Student: What chemical problem does this site on the DUF4189 domain-containing protein from Hyphomicrobiales pose?

Tutor: It mixes aromatic rings and methionines with polar side chains and exposed backbone. A binder has to cover the greasy patches while giving the polar groups partners in place of water. The structures and outcomes we discuss all come from computation, with nothing measured.

Student: These are the sequences.

Target: MRHLAVALPLLWLADATAPAVKPRILAGPEIIAAFEGKTVAGAYADGLAVKETYAVGGAITYWDPRGEDTGNWSVMNNLFCTFYSSMAGGCFRVVQVSANCFDYYAMTTSPEEALNPTGKSAYTARASVQGMASTCPDELQA

Starting 94-residue minibinder: IRPRASEQGGLTAEEKAELREEVRRAVLGDDVSADEVDEYLQEVIAKIRASDRLSDAVKELLIDDVEYLARKVANGERNKNFVRFLLSILILLS

The predicted pose of the binder on its target:
């Protein structure tokens, strides 16, 4: 414990000095690096919880409190597209708002608004990648 | 992640299904050449340019995205994801 207490300042400094990530729109390769093979969890802007796995090869496993679904994801140039058997789907600009927090914006959202939202939640959904602590402003942090 | 209902235009599920089949035939139809797909993509670009609901910044990004697809088609690539993407664009514009 006494040597672990000395180590705590280093762990605390690493966590506390994690660079502040200014919001940025991810390019297609960055979306792949962030999401491929990962599970995200978060909420739609209206507060509905959501969890989604983006399998290598393009399969989606989707969950919200109403149930589960399946679909396909792809990256088209710099857009992240999700499609489901129950609906046509859509494409999103992905904004990394902090180290482990990602906002999904409709294609119709301007880059200026996606980076500088001017009111109520303009994003469609906000999520973080499971396996590390969320850094989303309104989510629990481990 | 599912798009908001407001982002799905005014089309019914049936109208979206009809539009999906139209796009599928235009891109993946049995006798459709790469040049015919390119012509279809230029029509989509023209619809983006003509929109009065999109900012110029959004138009530039979406046109760049469709031009990316045009380059893939010129290199012999086309698949269901092209159809899904173009459908998403056309639903926006409807």
């Amino acid at each position: 414990m006494r040597h672990l207490a000395v180590a705590l300042p280093l762990l605390w400094l690493a966590d506390a000095t994690a660079p502040a990530v200014k919001p940025r729109i991810l390019a297609g390769p960055e979306i792949i690096a962030a999401f491929e093979g990962k599970t995200v969890a978060g909420a739609y802007a209206d507060g509905l919880a959501v969890k989604e796995t983006y399998a290598v090869g393009g399969a989606i496993t989707y969950w919200d409190p109403r149930g589960e679904d399946t679909g396909n994801w792809s990256v088209m140039n710099n857009l992240f597209c999700t499609f489901y058997s129950s609906m046509a789907g859509g494409c999103f600009r992905v904004v990394q708002v902090s180290a482990n927090c990602f906002d999904y914006y409709a294609m119709t959202t301007s880059p200026e608004e996606a980076l500088n939202p001017t009111g109520k939640s303009a994003y469609t959904a906000r999520a973080s990648v499971q396996g590390m602590a969320s850094t989303c402003p309104d989510e629990l942090q481990a | 992640i599912r798009p908001r209902a407001s982002e799905q235009g005014g089309l019914t599920a049936e109208e979206k299904a009809e539009l999906r089949e139209e796009v599928r035939r235009a891109v993946l139809g049995d006798d459709v050449s790469a040049d015919e797909v390119d012509e279809y993509l230029q029509e989509v670009i023209a619809k983006i340019r003509a929109s009065d609901r999109l900012s110029d910044a959004v138009k530039e990004l979406l046109i760049d995205d469709v031009e990316y697809l045009a380059r893939k088609v010129a290199n012999g690539e086309r698949n269901k994801n092209f159809v899904r993407f173009l459908l998403s664009i056309l639903i926006l514009l409807s």

How do they meet?

Tutor: The binder's N-terminal loop lies against the target's aromatic residues, with Ile1 and Arg2 making backbone hydrogen bonds. Its third and fourth helices cover the target's Met76, Asn77, Met107 and Thr108.

Student: What is your best estimate of whether Glu7Lys in the binder strengthens, weakens or preserves binding?

Tutor: Preserves it, by this estimate. Glu7, in the loop, rests on the target's Ala106, while lysine finds no stable partner. The binder's Arg4 also loses its hydrogen bonds to the target's backbone. These contacts seem dispensable here, and we keep the starting design.

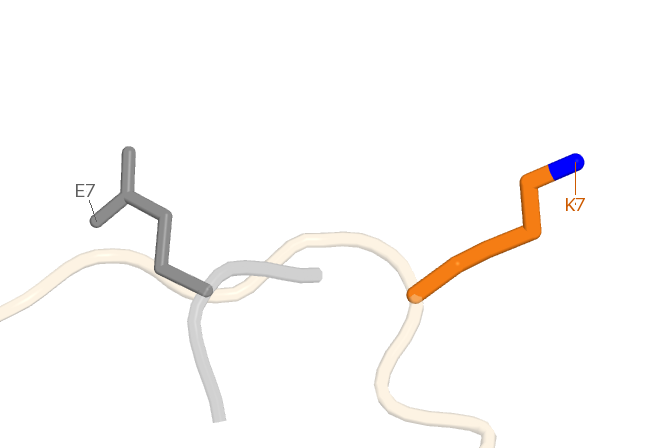
Glu7Lys with the old binder overlaid on the new pose, old side chain gray and new orange; target residues, otherwise blue, are too distant to appear. Dashes in these pictures mark polar contacts in a single prediction; only those that persist from model to model count as bonds in the text.

Student: What happens if we go with Asp64Tyr/Phe85Tyr?

Tutor: Predicted binding gets much weaker. In the third helix, Asp64 hydrogen-bonds to the target's Asn77, which tyrosine only grazes. In the fourth, Tyr85 keeps phenylalanine's contacts with the target's Met76, Leu79 and Cys91, but brings a hydroxyl into greasy surroundings. Either could be costly.

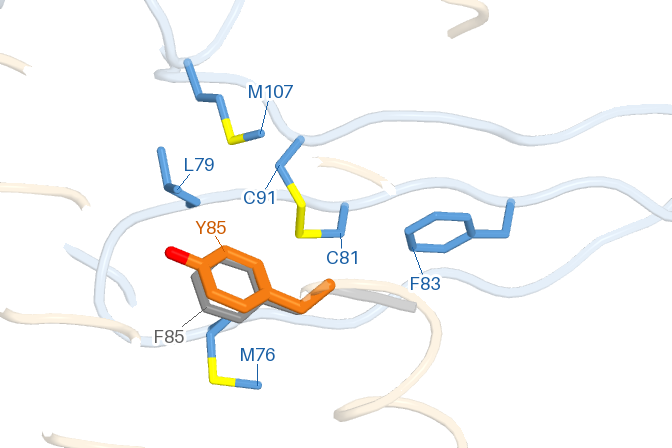
Phe85Tyr with the target's Met76, Leu79 and Cys91.

Student: Suppose the design acquires Ile89Lys. Which way would binding move?

Tutor: Sharply downward, most likely. Ile89, in the fourth helix, lies against the target's Met107, and with lysine the complex has no reliable predicted arrangement. A positive charge may be unwelcome near that methionine and the target's Arg93.

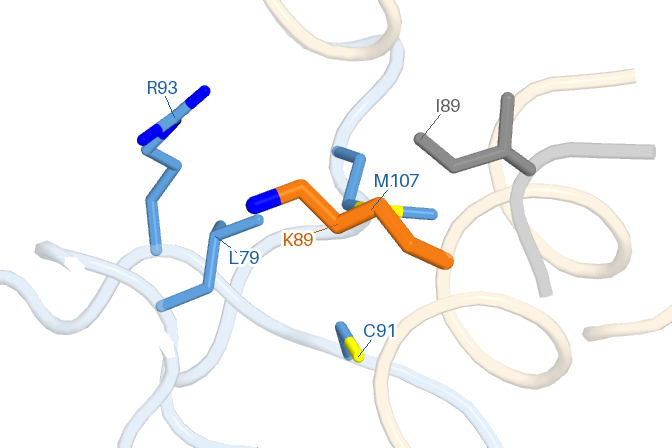
Ile89Lys overlaid on the earlier pose, with the target's Leu79, Arg93 and Met107.

Student: How would you estimate the effect of Asp65Ile/Ser88Arg?

Tutor: It greatly weakens binding, by this estimate. Asp65, in the third helix, hydrogen-bonds to the target's Asn77 and forms a salt bridge with its Arg93; isoleucine can do neither. Ser88, in the fourth helix, only skims the target, whereas arginine hydrogen-bonds to the backbone of the target's Gly89. That bond evidently fails to compensate, though we cannot divide the blame.

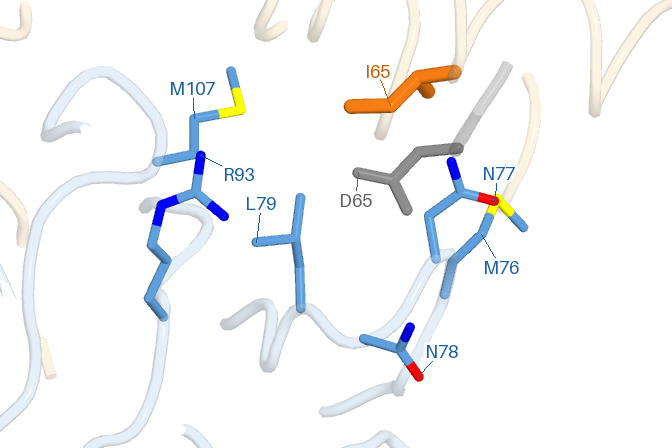
Asp65Ile with the target's Asn77, Leu79 and Arg93.

Student: What happens with Arg84Gln?

Tutor: Predicted binding improves. Arg84, in the fourth helix, touches the target's Asn72 and Phe83, and glutamine keeps only Phe83. The binder's Pro3 and Arg4 gain contacts with the target's Gly90 and Thr124, respectively. Perhaps a shorter, neutral side chain settles more easily where arginine had no salt bridge. This becomes the best design so far.

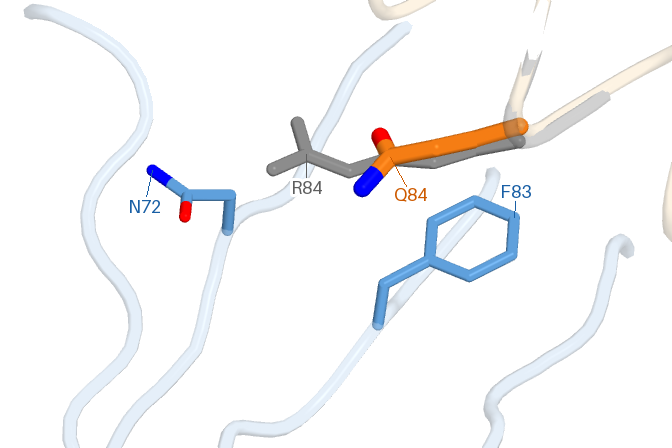
Arg84Gln with the target's Asn72 and Phe83.

Student: If that design acquires Leu62Ala/Leu92Ile, where does binding go?

Tutor: Upward, most likely. Shrinking Leu62 in the third helix gives up contact with the target's Met107, while Ile92 in the fourth touches Met107 and Thr108 as leucine did. The binder's Leu61 now meets the target's Thr108 and Ser110, and its Gln8 hydrogen-bonds to the backbone of the target's Gly89. The helices may sit better, but neither substitution can be credited alone. Both join Arg84Gln in the best design so far.

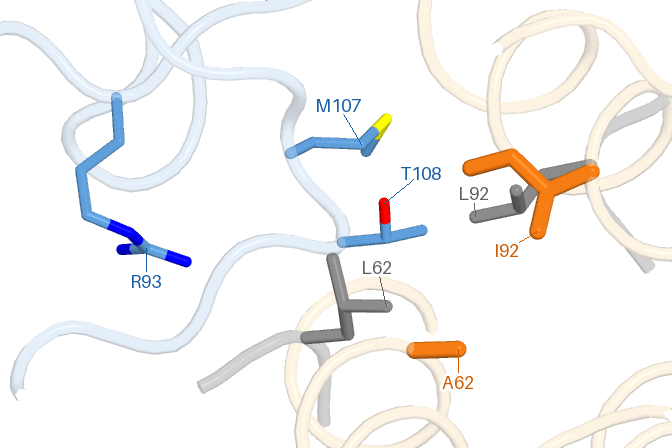
Leu62Ala/Leu92Ile with the target's Arg93, Met107 and Thr108.

Student: Would you expect Tyr68Phe to strengthen, weaken or preserve binding?

Tutor: Preserve it, by this estimate. Either ring in the third helix covers the target's Met76 and Asn77. Tyrosine's hydrogen bond to the Asn77 backbone disappears, so its hydroxyl seems to add little. Tyr68 stays.

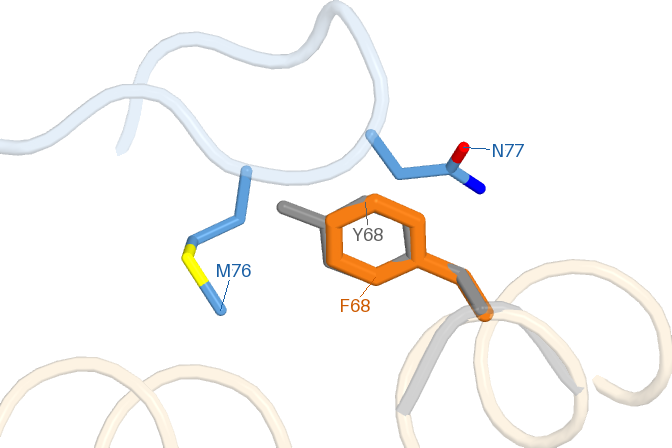
Tyr68Phe with the target's Met76 and Asn77.

Student: What if we go with Ile1Pro/Leu69Glu?

Tutor: Predicted binding falls steeply, and no dependable pose emerges. Ile1 nestles among the target's Val50, Phe92, Tyr104 and Ala125, while its backbone hydrogen-bonds to the target's Glu52, Thr82 and Tyr84. Proline's ring could disrupt both roles. However, Leu69 in the third helix brushes the target's Met76, and a charge there might also hurt.

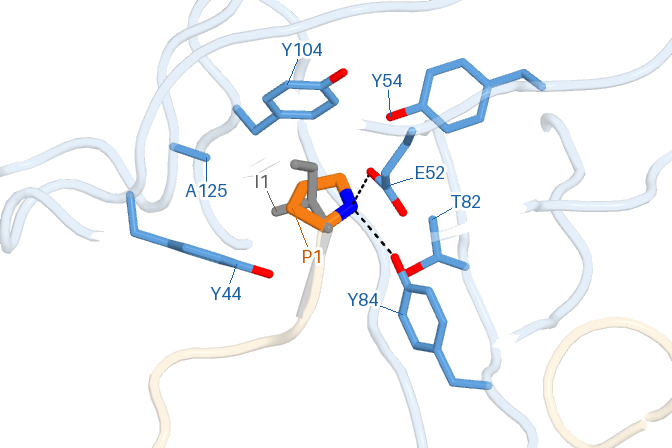
Ile1Pro with the target's Glu52, Thr82, Tyr84 and Tyr104.

Student: Which direction would Asn81Asp/Ser88Thr move binding?

Tutor: Probably nowhere; it stays flat. In the fourth helix, Asp81 touches the target's Ser74 as asparagine did. Threonine's extra methyl turns serine's glancing contact into packing against the target's Gly90, Cys91 and Met107. These modest changes seem tolerated together, but are not carried forward.

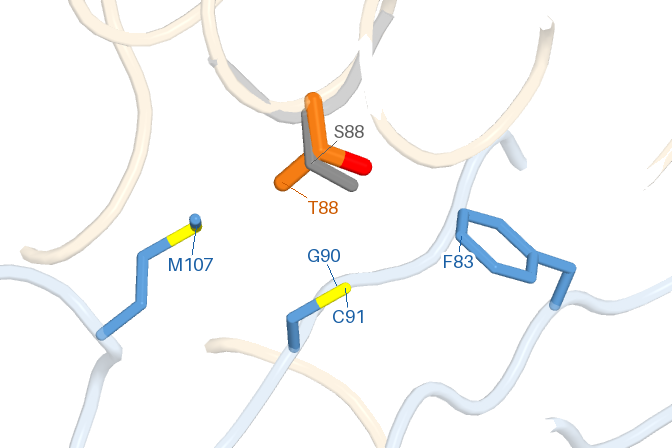
Ser88Thr with the target's Gly90, Cys91 and Met107.

Student: What is your estimate for Val58Tyr?

Tutor: It weakens binding greatly, by this estimate. Val58, in the third helix, sits against the target's Thr108. Tyrosine keeps that contact and adds packing and a backbone hydrogen bond at the target's Met107, but the binder's Leu61 leaves the target's Thr108 and Ser110. The large ring may displace the helix.

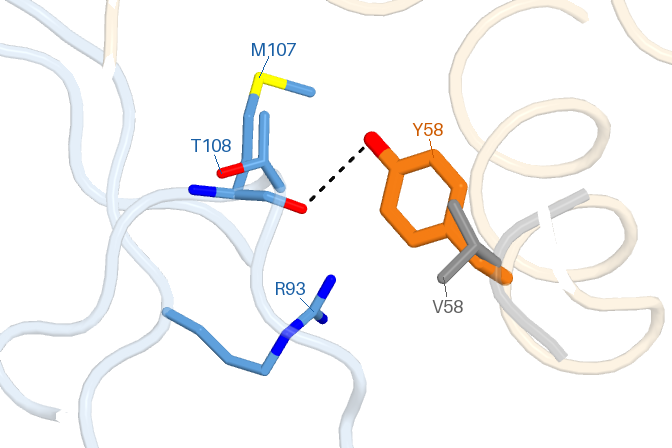
Val58Tyr, with the old binder overlaid on the new pose, beside the target's Met107 and Thr108.

Student: What happens with Asn81Gly?

Tutor: Predicted binding gets weaker. Asn81 rests on the target's Ser74, which glycine hardly reaches, and the binder's Leu61 loses its packing. Glycine also tends to loosen helices. Since aspartate was tolerated in a paired variant, having a side chain may matter more than its charge.

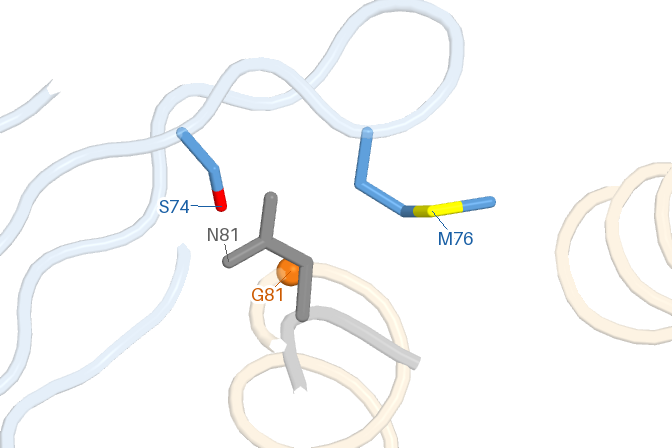
Asn81Gly with the target's Ser74 and Met76.

Student: Suppose the best design so far acquires Arg2Gly/Leu69Phe. Where does binding go?

Tutor: Far downward, most likely. Arg2 lies along the target's Tyr62, Tyr84 and Met87 and forms a salt bridge with its Asp69. Glycine retains only the backbone hydrogen bond to the target's Tyr44. The binder's Phe69 makes no lasting target contact. Lost packing in the loop is a plausible cause, though not an isolated one.

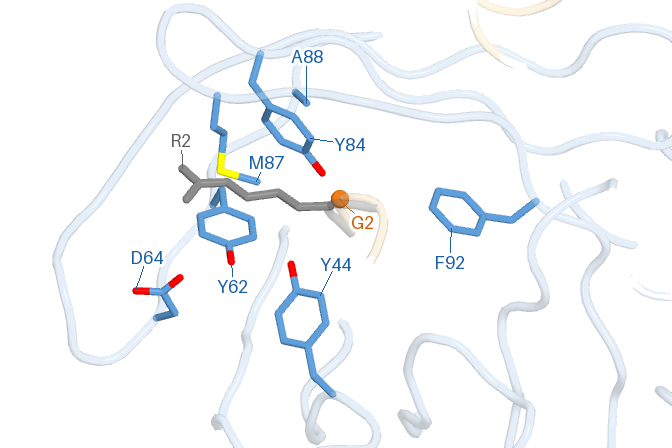
Arg2Gly with the target's Tyr44, Tyr62, Tyr84 and Met87.

Student: Does Arg2Ala/Phe85Leu strengthen, weaken or preserve binding?

Tutor: Weakens it, by this estimate. Alanine keeps the backbone bond and touches the target's Met87, but loses the tyrosine packing and salt bridge. Leu85 holds the target's Met76 and Cys91, yet gives up phenylalanine's reach to Asn77, Leu79, Cys81 and Met107. Both cover less surface, so either may contribute.

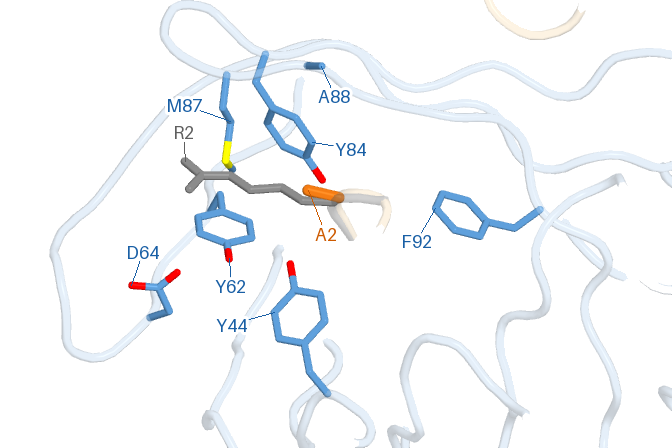
Arg2Ala with the target's Tyr62, Tyr84 and Met87.

Student: What if we go with Arg2Phe/Ile89Tyr?

Tutor: Predicted binding gets much weaker. Phe2 preserves arginine's packing but not its salt bridge. Tyr89 presses on the target's Met107, which Ile89 now only brushes, and the binder's Leu61 loses its contacts. Given the lysine result, I suspect position 89 suits a compact nonpolar residue, although this pair cannot establish that.

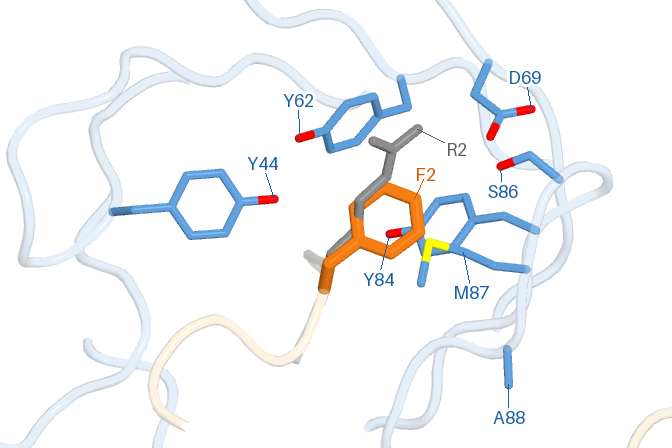
Arg2Phe with the target's Tyr62, Asp69, Tyr84 and Met87.

Student: Which way would Gln84Met/Ser88Arg move binding?

Tutor: Steeply downward, most likely. Met84 touches the target's Phe83 as glutamine did. Arg88 meets the target's Gly90, while the binder's Pro3 loses the target's Phe92. Both variants containing Ser88Arg fare poorly, suggesting too little room for arginine, though it never appears alone.

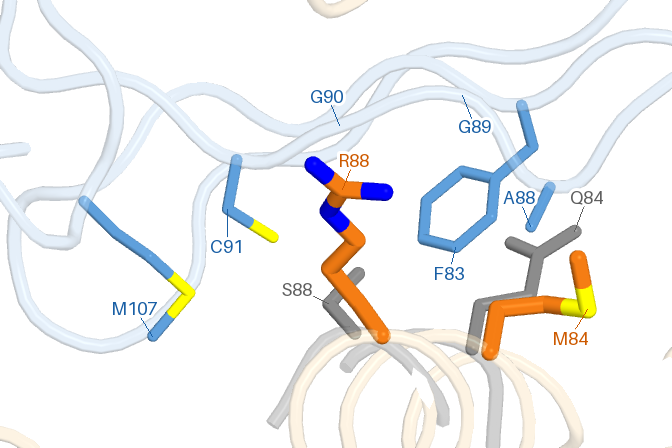
Gln84Met/Ser88Arg with the target's Phe83, Gly90 and Cys91.

Student: What would you estimate for Arg2Trp?

Tutor: It preserves binding, by this estimate. Tryptophan loses the salt bridge but keeps the backbone bond and the packing on the target's Tyr62, Tyr84 and Met87, adding packing on Tyr44. Broad coverage can apparently stand in for charge, which also casts more suspicion on Ile89Tyr in the Arg2Phe pair. Arg2 stays.

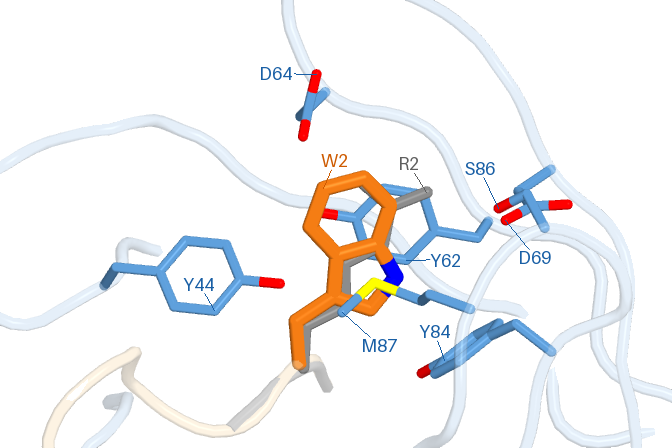
Arg2Trp with the target's Tyr44, Tyr62, Tyr84 and Met87.

Student: What happens with Arg20Tyr?

Tutor: Nothing really; predicted binding is roughly unchanged, so Arg20 stays. Neither side chain in the first helix holds a contact with the target. The binder's Gln8 loses its hydrogen bond, as in some other neutral variants, so that bond seems unessential.

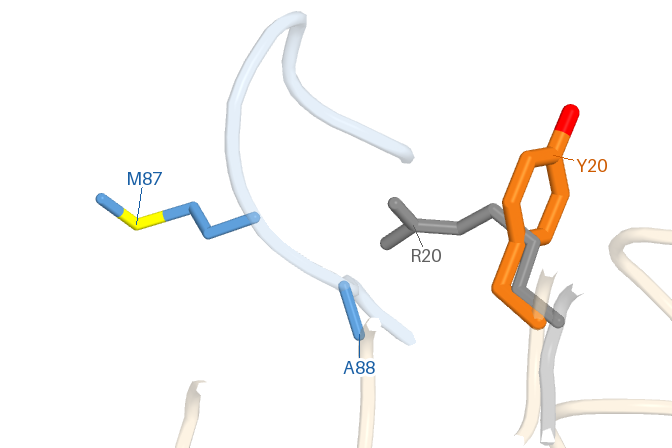
Arg20Tyr with the target's Met87 and Ala88.

Student: Which design is best overall?

Tutor: The one carrying Leu62Ala/Arg84Gln/Leu92Ile. It is predicted to bind better than the start, with a confidently modelled interface.

Its sequence: IRPRASEQGGLTAEEKAELREEVRRAVLGDDVSADEVDEYLQEVIAKIRASDRLSDAVKELAIDDVEYLARKVANGERNKNFVQFLLSILIILS

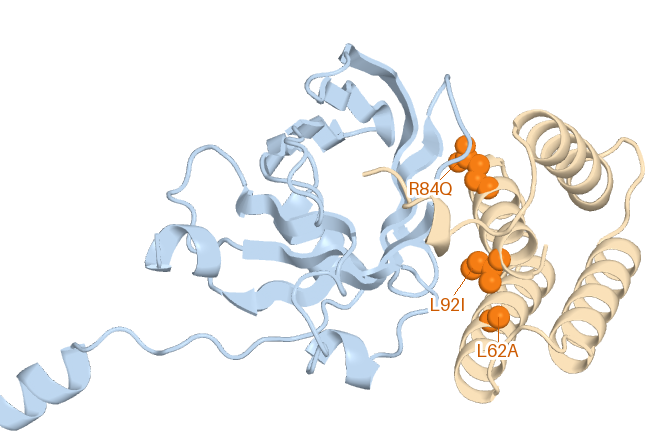
The final complex, target pale blue and binder pale orange, with side chains that differ from the start as orange spheres.

Student: So what does this target want from a binder?

Tutor: The predictions favor a loop with nonpolar Ile1 among the target's Val50, Phe92 and Tyr104, its backbone hydrogen-bonded, and a large residue at position 2, arginine or tryptophan, across the target's tyrosines.

In the binder's helices, they favor Phe85 on the patch around the target's Met76, Leu79 and Cys91, an aromatic ring at 68, and Asp64 and Asp65 as polar partners for the target's Asn77. Near the target's Met107 and Thr108, compact nonpolar residues fare best: Val58, Ile89, and Ala62 with Ile92. Glutamine is favored over arginine at 84, with small polar residues at 81 and 88.

They argue against tyrosine at 58, glycine at 81 and lysine at 89. Less certainly, because the evidence comes from paired substitutions, they discourage proline at 1, tiny residues at 2, arginine at 88, and replacing Asp64, Asp65 or Phe85.